Designing a minibinder against a bacterial protein phosphatase

This site on a bacterial protein phosphatase posed two chemical problems. An exposed strand edge offered backbone groups that needed hydrogen-bond partners, while the neighboring alanine-rich helix offered a shallow, oily surface bordered by charges. A binder had to satisfy both at once. All structures and outcomes here are a structural model's predictions, plausible but untested.

Target sequence: MRHIPPHNLYLGHIGDASNTRLIRETGIAALVDLAANEKPVQVSRDTVYLRFPLTDGGGDSRALLRAAIEATAALIRSGTPTLVFCSAGMSRTPAVAAAALALVTGLPPQECLALVTRDTPADVSPRLWADVLAALAVPPSPPS

Starting binder sequence: DEESEEDKPDVIIIIFEDDDDDEDDREWLALIYEIMYIFLELWIETKDDGNVRFRFRIYERKK

In the 63-residue starting design, the first strand paired with the target strand through backbone hydrogen bonds from Ile12 to target Arg51 and from Ile14 to target Tyr49. The binder's second helix laid Leu31, Ile35, Ile38 and Leu42 along the target helix. Below, residues belong to the binder unless assigned to the target.

1. Ile13Arg + Leu31Ala + Lys62Arg scored far below the starting design, the first running best. No reliable binding mode emerged. Strand residue Ile13 had rested on target Leu50, and helical Leu31 on target Ala74, Leu75 and Ser78, whereas loop residue Lys62 had no lasting contact. Putting a charge on one nonpolar patch while shrinking the cover over another probably cost packing.

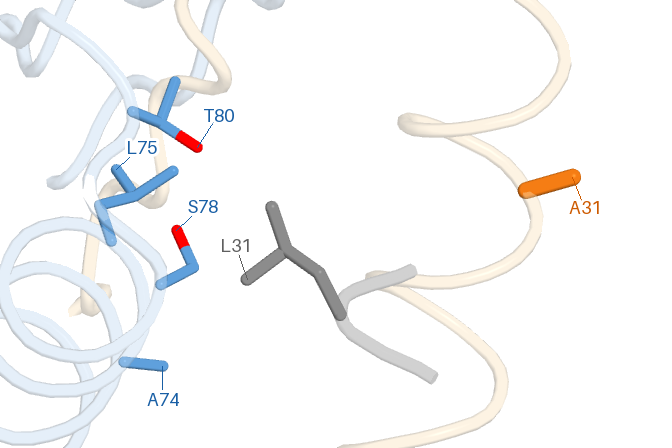
Leu31Ala, overlaid on the earlier pose near target Ala74, Leu75 and Ser78, with the old side chain gray, the new orange and the target blue. Here and below, any dashes link polar atoms that lie close in one sampled model; the discussion ignores those that don't recur across predictions.

2. Ile13Leu + Leu31His + Glu45Ile was expected to reduce affinity sharply, and the binder could not be placed with confidence. Leucine kept position 13 nonpolar, but histidine brought a polar ring to the patch Leu31 had covered, a plausible mismatch. Replacing Glu45 also altered the helix contact with target Ala63.

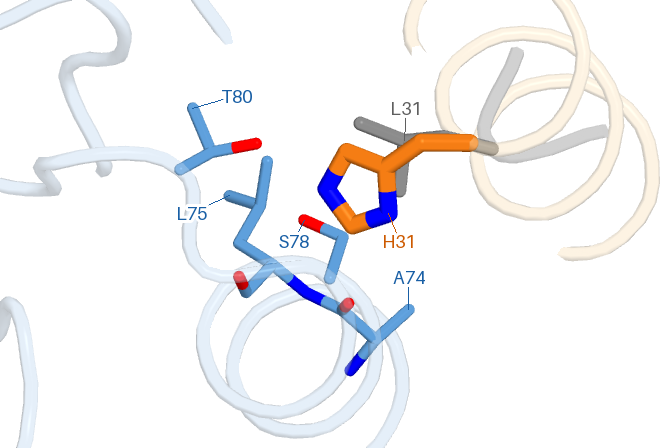
Leu31His, overlaid on the earlier pose beside target Ala74, Leu75 and Ser78.

3. Phe16Trp + Asp19Ser + Phe39Trp was computed to be strongly unfavorable, leaving the complex ill defined. Phe16, on the strand, had lain against target Arg45 through Val48, and helical Phe39 against target Leu50 and Phe52. Loop residue Asp19 had no steady partner. The larger indole rings may have overfilled one or both spaces.

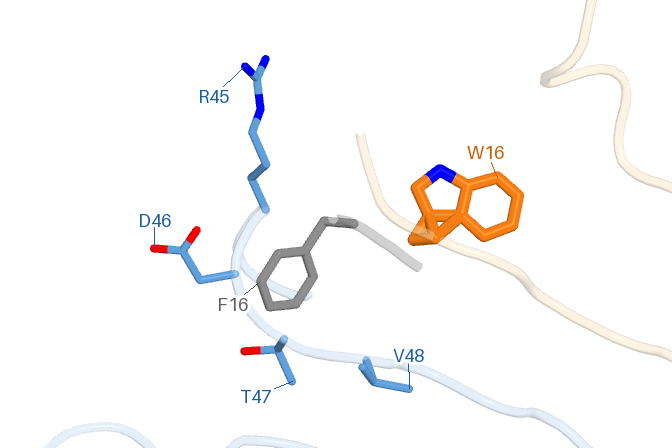
Phe16Trp with target Arg45, Asp46, Thr47 and Val48.

4. Phe16His + Trp28Gly + Thr46Leu scored well below the running best, with no dependable arrangement of the chains. Phe16 and helical Trp28 had both covered target Val48, while Thr46 only grazed target Ala63. The substitutions made one ring more polar and deleted the other, and glycine may also have loosened the helix.

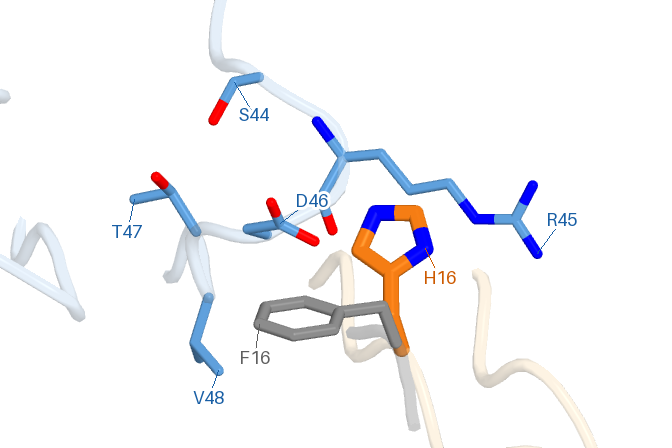
Phe16His with target Ser44 through Val48.

5. For Asp10Asn + Phe16Trp + Leu31Tyr, the model predicted a large loss of affinity and no clear binding mode. Asp10 had bonded to target Arg51 through backbone, which asparagine could in principle preserve. The bulkier rings at 16 and 31 were likelier causes, though neither was tested alone.

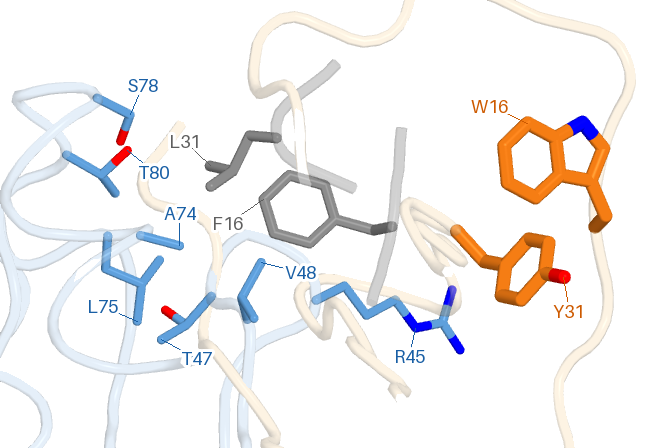
Phe16Trp and Leu31Tyr, overlaid on the earlier pose near target Val48, Ala74 and Leu75.

6. Ile12Thr + Ile14Arg + Asp20Gly was computed to be highly unfavorable, and the binder's placement became uncertain. Besides pairing the strands, Ile12 had nestled against target Pro40, Tyr49 and Arg51, and Ile14 against target Tyr49. Threonine offered less nonpolar surface, and arginine added a long, charged chain near target arginines. Loop residue Asp20 had made no regular contact.

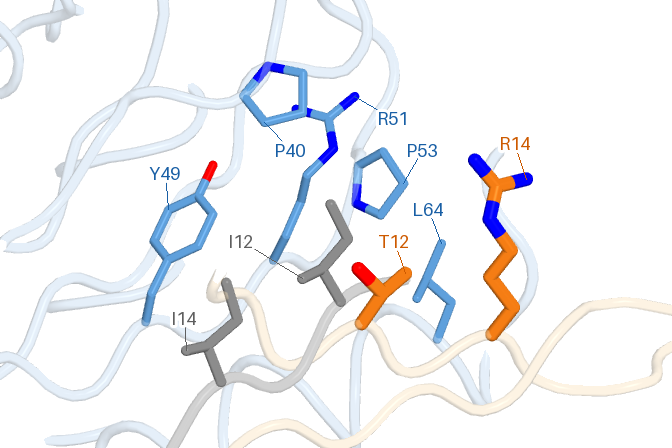
Ile12Thr and Ile14Arg with target Pro40, Tyr49 and Arg51.

7. Ile12Thr + Ile14Arg + Lys62Pro also scored far below the running best, again without a settled complex. Only the accompanying loop substitution differed from design 6, and neither loop position had held the target. The shared strand pair was therefore the probable cause. The starting design remained the running best.

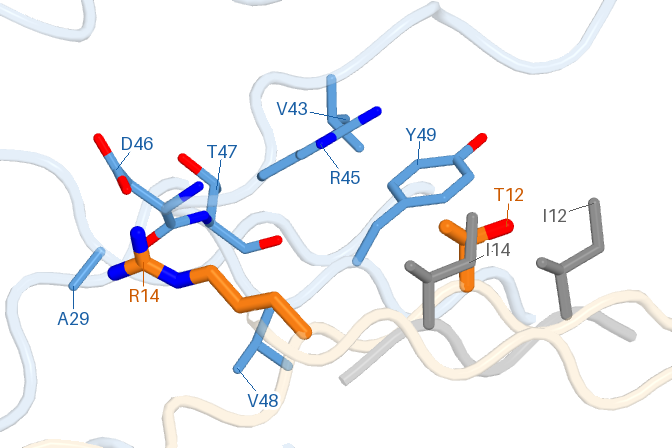
Ile12Thr and Ile14Arg, overlaid on the earlier pose near target Arg45, Val48 and Tyr49.

8. Pro9Arg + Ile13Phe + Ile15Leu was expected to enhance affinity greatly and became the running best. Phe13 reached target Phe52 as well as Leu50, taking over contacts that Phe39 lost, while Leu15 stayed on target Val48. In the first helix, Arg9 only brushed target Arg51 and Pro53, where proline had leaned on the latter. However, Asp7 gained packing on target Pro40 and a backbone hydrogen bond to target Arg51, and Lys8 met target Asn37. Removing proline may have let this segment settle, but the credit could not be divided among the substitutions.

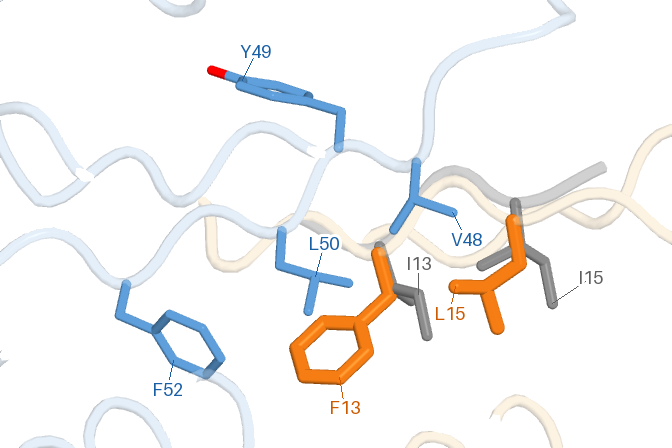
Ile13Phe and Ile15Leu with target Val48, Leu50 and Phe52.

9. Ile14Val + Ile38Val + Tyr59Gln scored below the new running best. Val14 kept its backbone pairing and packing with target Tyr49, and helical Val38 still met target Ala67, Glu70 and Ala71, although each had one carbon fewer. On the second strand, Gln59 scarcely reached target Arg45, which tyrosine had lain against. Thinner packing probably explained the decline.

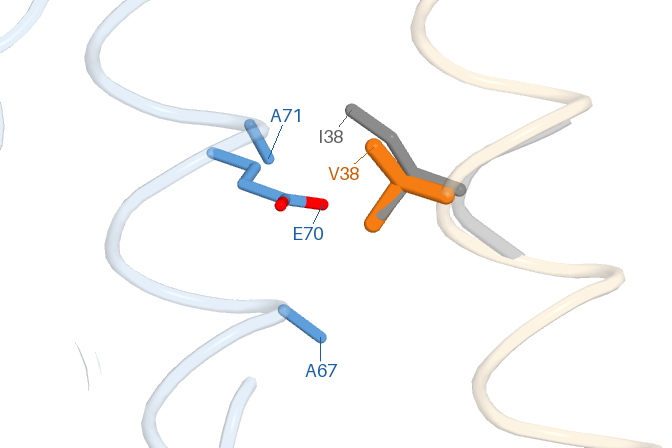
Ile38Val with target Ala67, Glu70 and Ala71.

10. With Leu15Met + Phe16Leu + Leu42Asn, affinity was expected to fall steeply, and no trustworthy complex formed. Methionine kept a nonpolar group for target Val48, but position 16 lost the ring that had covered target Asp46 through Val48. Helical Leu42 had sat on target Ala63, Leu64 and Ala67, whose side chains offered an amide no hydrogen bonds. The latter two substitutions seemed the likelier liabilities.

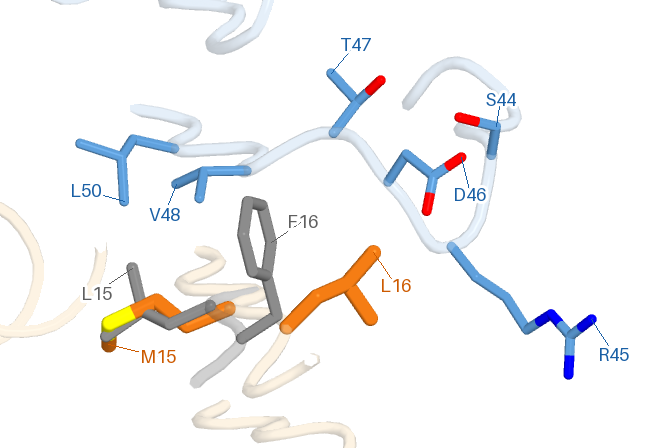
Phe16Leu and Leu15Met with target Asp46, Thr47 and Val48.

11. Arg9Trp + Asp10Leu + Ile12Pro was computed to be very unfavorable, with the binding mode unresolved. Arg9 had been marginal, but Asp10 and Ile12 had both bonded to target Arg51 through their backbones. Proline lacks the amide hydrogen and distorts strands, so it probably disrupted the pairing.

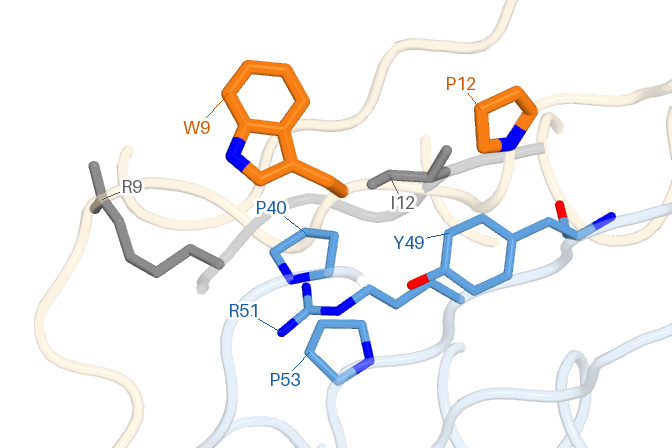
Ile12Pro and Arg9Trp, overlaid on the earlier pose near target Pro40, Arg51 and Pro53.

12. Lys8Asn + Arg9Tyr + Tyr37Leu scored far below the running best and gave no convincing complex. Lys8 had stretched along target Asn37, Glu38 and Lys39, with a backbone hydrogen bond to target Arg51. Shorter, neutral asparagine may have been unable to span that loop. Replacing Arg9, and helical Tyr37, which had rested on target Pro143, could also have contributed.

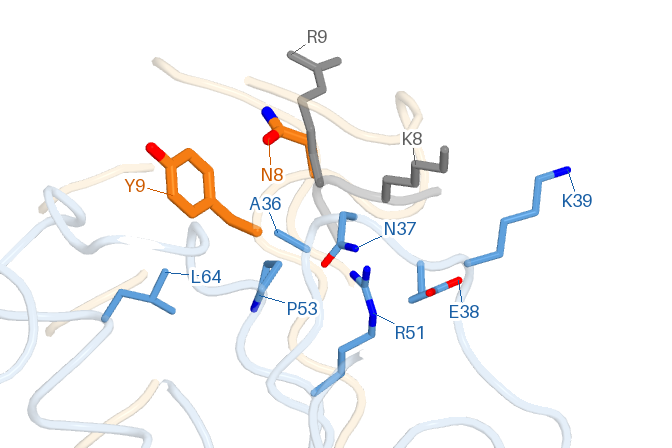
Lys8Asn and Arg9Tyr, overlaid on the earlier pose near target Asn37, Glu38, Lys39 and Arg51.

13. Asp10Glu + Val11Tyr + Ile12Leu was expected to reduce affinity severely, and the chains found no definite fit. All three sat in the pairing strand, beside target Arg51. Tyrosine may have crowded target Pro53, where Val11 had rested, and leucine lacked the beta branching that suits isoleucine to strands.

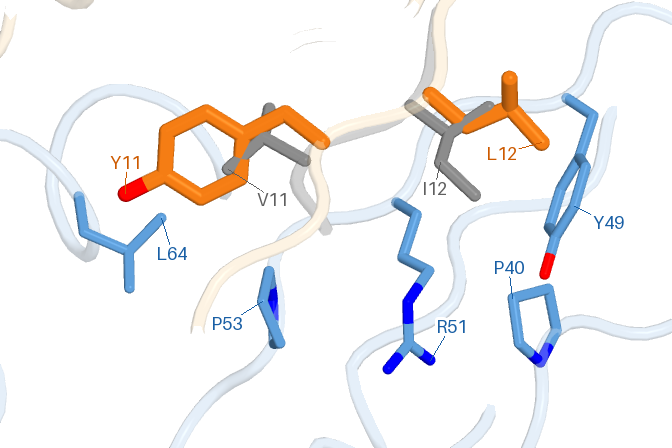
Ile12Leu and Val11Tyr with target Pro40, Tyr49, Arg51 and Pro53.

14. Ile14Gln + Leu15Met + Glu41Arg scored above the running best and replaced it. Gln14 preserved both interactions with target Tyr49 and added hydrogen bonds to the backbone of target Ser44 and Thr47. Helical Glu41 had only skimmed target Ser141, whereas Arg41 formed a salt bridge with target Glu70. Met15 stayed on target Val48, suggesting that methionine had not been the main problem in design 10. Phe39 reclaimed target Leu50 and Phe52 from Phe13, Ile35 gained target Leu75, and Phe16 lost target Thr47. The new polar interactions plausibly drove the gain, though neither was isolated.

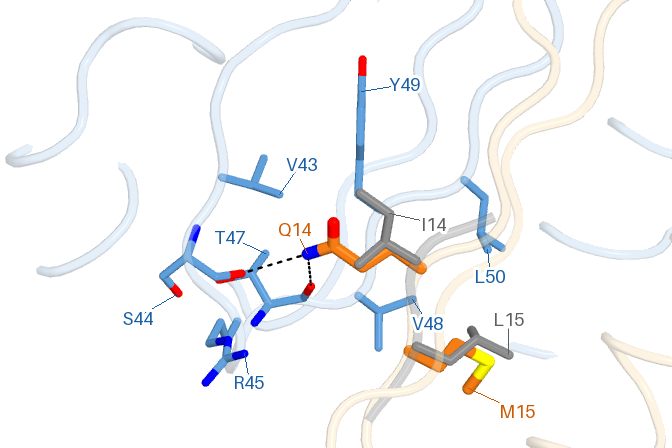
Ile14Gln and Leu15Met with target Ser44, Thr47, Val48 and Tyr49.

15. Val11Ile + Phe16Ile + Tyr37Arg was computed to be unfavorable. Ile11 added target Leu64 to its contact with target Pro53, but Ile16 left target Val48 and only grazed target Arg45 and Asp46. Arg37 lost tyrosine's light touch on target Ser141 and Pro142. Both Gln14 side-chain hydrogen bonds and the Met15 contact disappeared. These losses apparently outweighed new contacts, including a salt bridge from Arg61 to target Asp46.

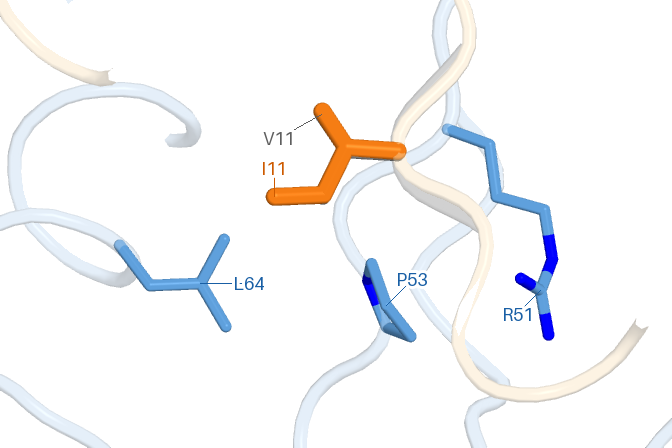
Val11Ile with target Arg51, Pro53 and Leu64.

16. Ile35Leu + Tyr37Arg + Arg61Lys scored below the running best. Leu35 kept target Leu50 but traded target Leu75 for Ala71. Arg37 again found no partner, and Lys61, like arginine before it, hardly reached target Asp46. Phe13, Phe16 and Leu31 each gained a contact, yet Gln14 lost its bond to target Thr47 and Met15 left target Val48. A subtle shift in the strand may have been responsible.

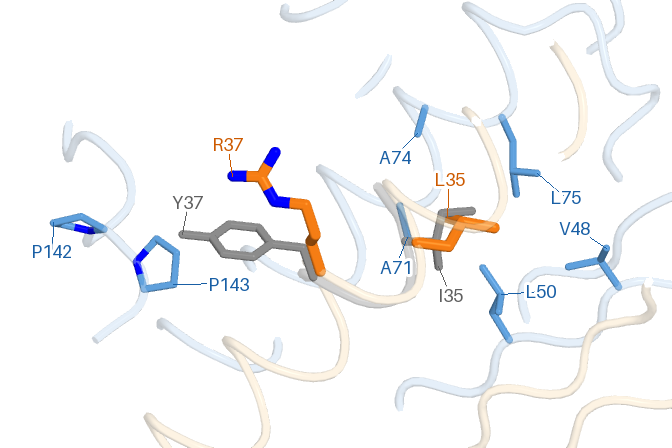
Ile35Leu and Tyr37Arg with target Leu50, Ala71, Leu75 and Pro142.

Design 14 was the overall best, with a confidently modelled interface and a predicted affinity far above the start. It carried Pro9Arg + Ile13Phe + Ile14Gln + Ile15Met + Glu41Arg.

Final binder sequence: DEESEEDKRDVIFQMFEDDDDDEDDREWLALIYEIMYIFLRLWIETKDDGNVRFRFRIYERKK

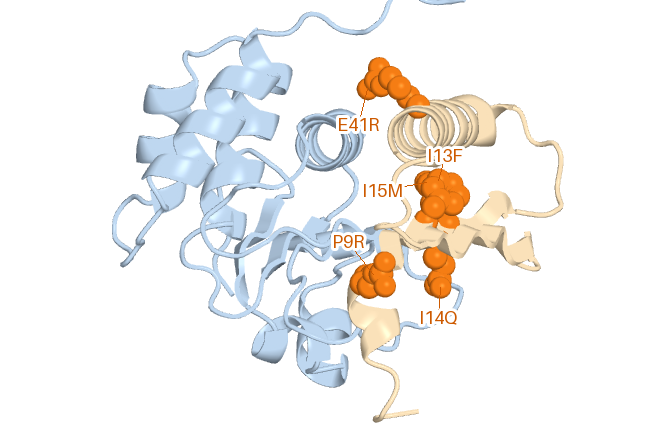
The final complex, with the target pale blue, the binder pale orange and side chains that differ from the start as orange spheres.

The predictions favored an intact strand pairing with target Tyr49 and Arg51, with isoleucine at binder position 12, glutamine at 14 to reach the target loop's backbone, leucine or methionine at 15, and phenylalanine at 16 over target Val48. Phenylalanine at 13 or 39 covered target Leu50 and Phe52. Along the target helix, they favored aliphatic Leu31, Ile35, Ile38 and Leu42, flanked by salt bridges from Glu34 to target Arg77 and from Arg41 to target Glu70. Lys8 and Tyr59 supplied peripheral packing. They disfavored proline in the pairing strand, shrunken or polar side chains over the nonpolar patches, and every replacement tried at 12, 16 and 31. Because substitutions always came in threes, these preferences remained inferences about combinations.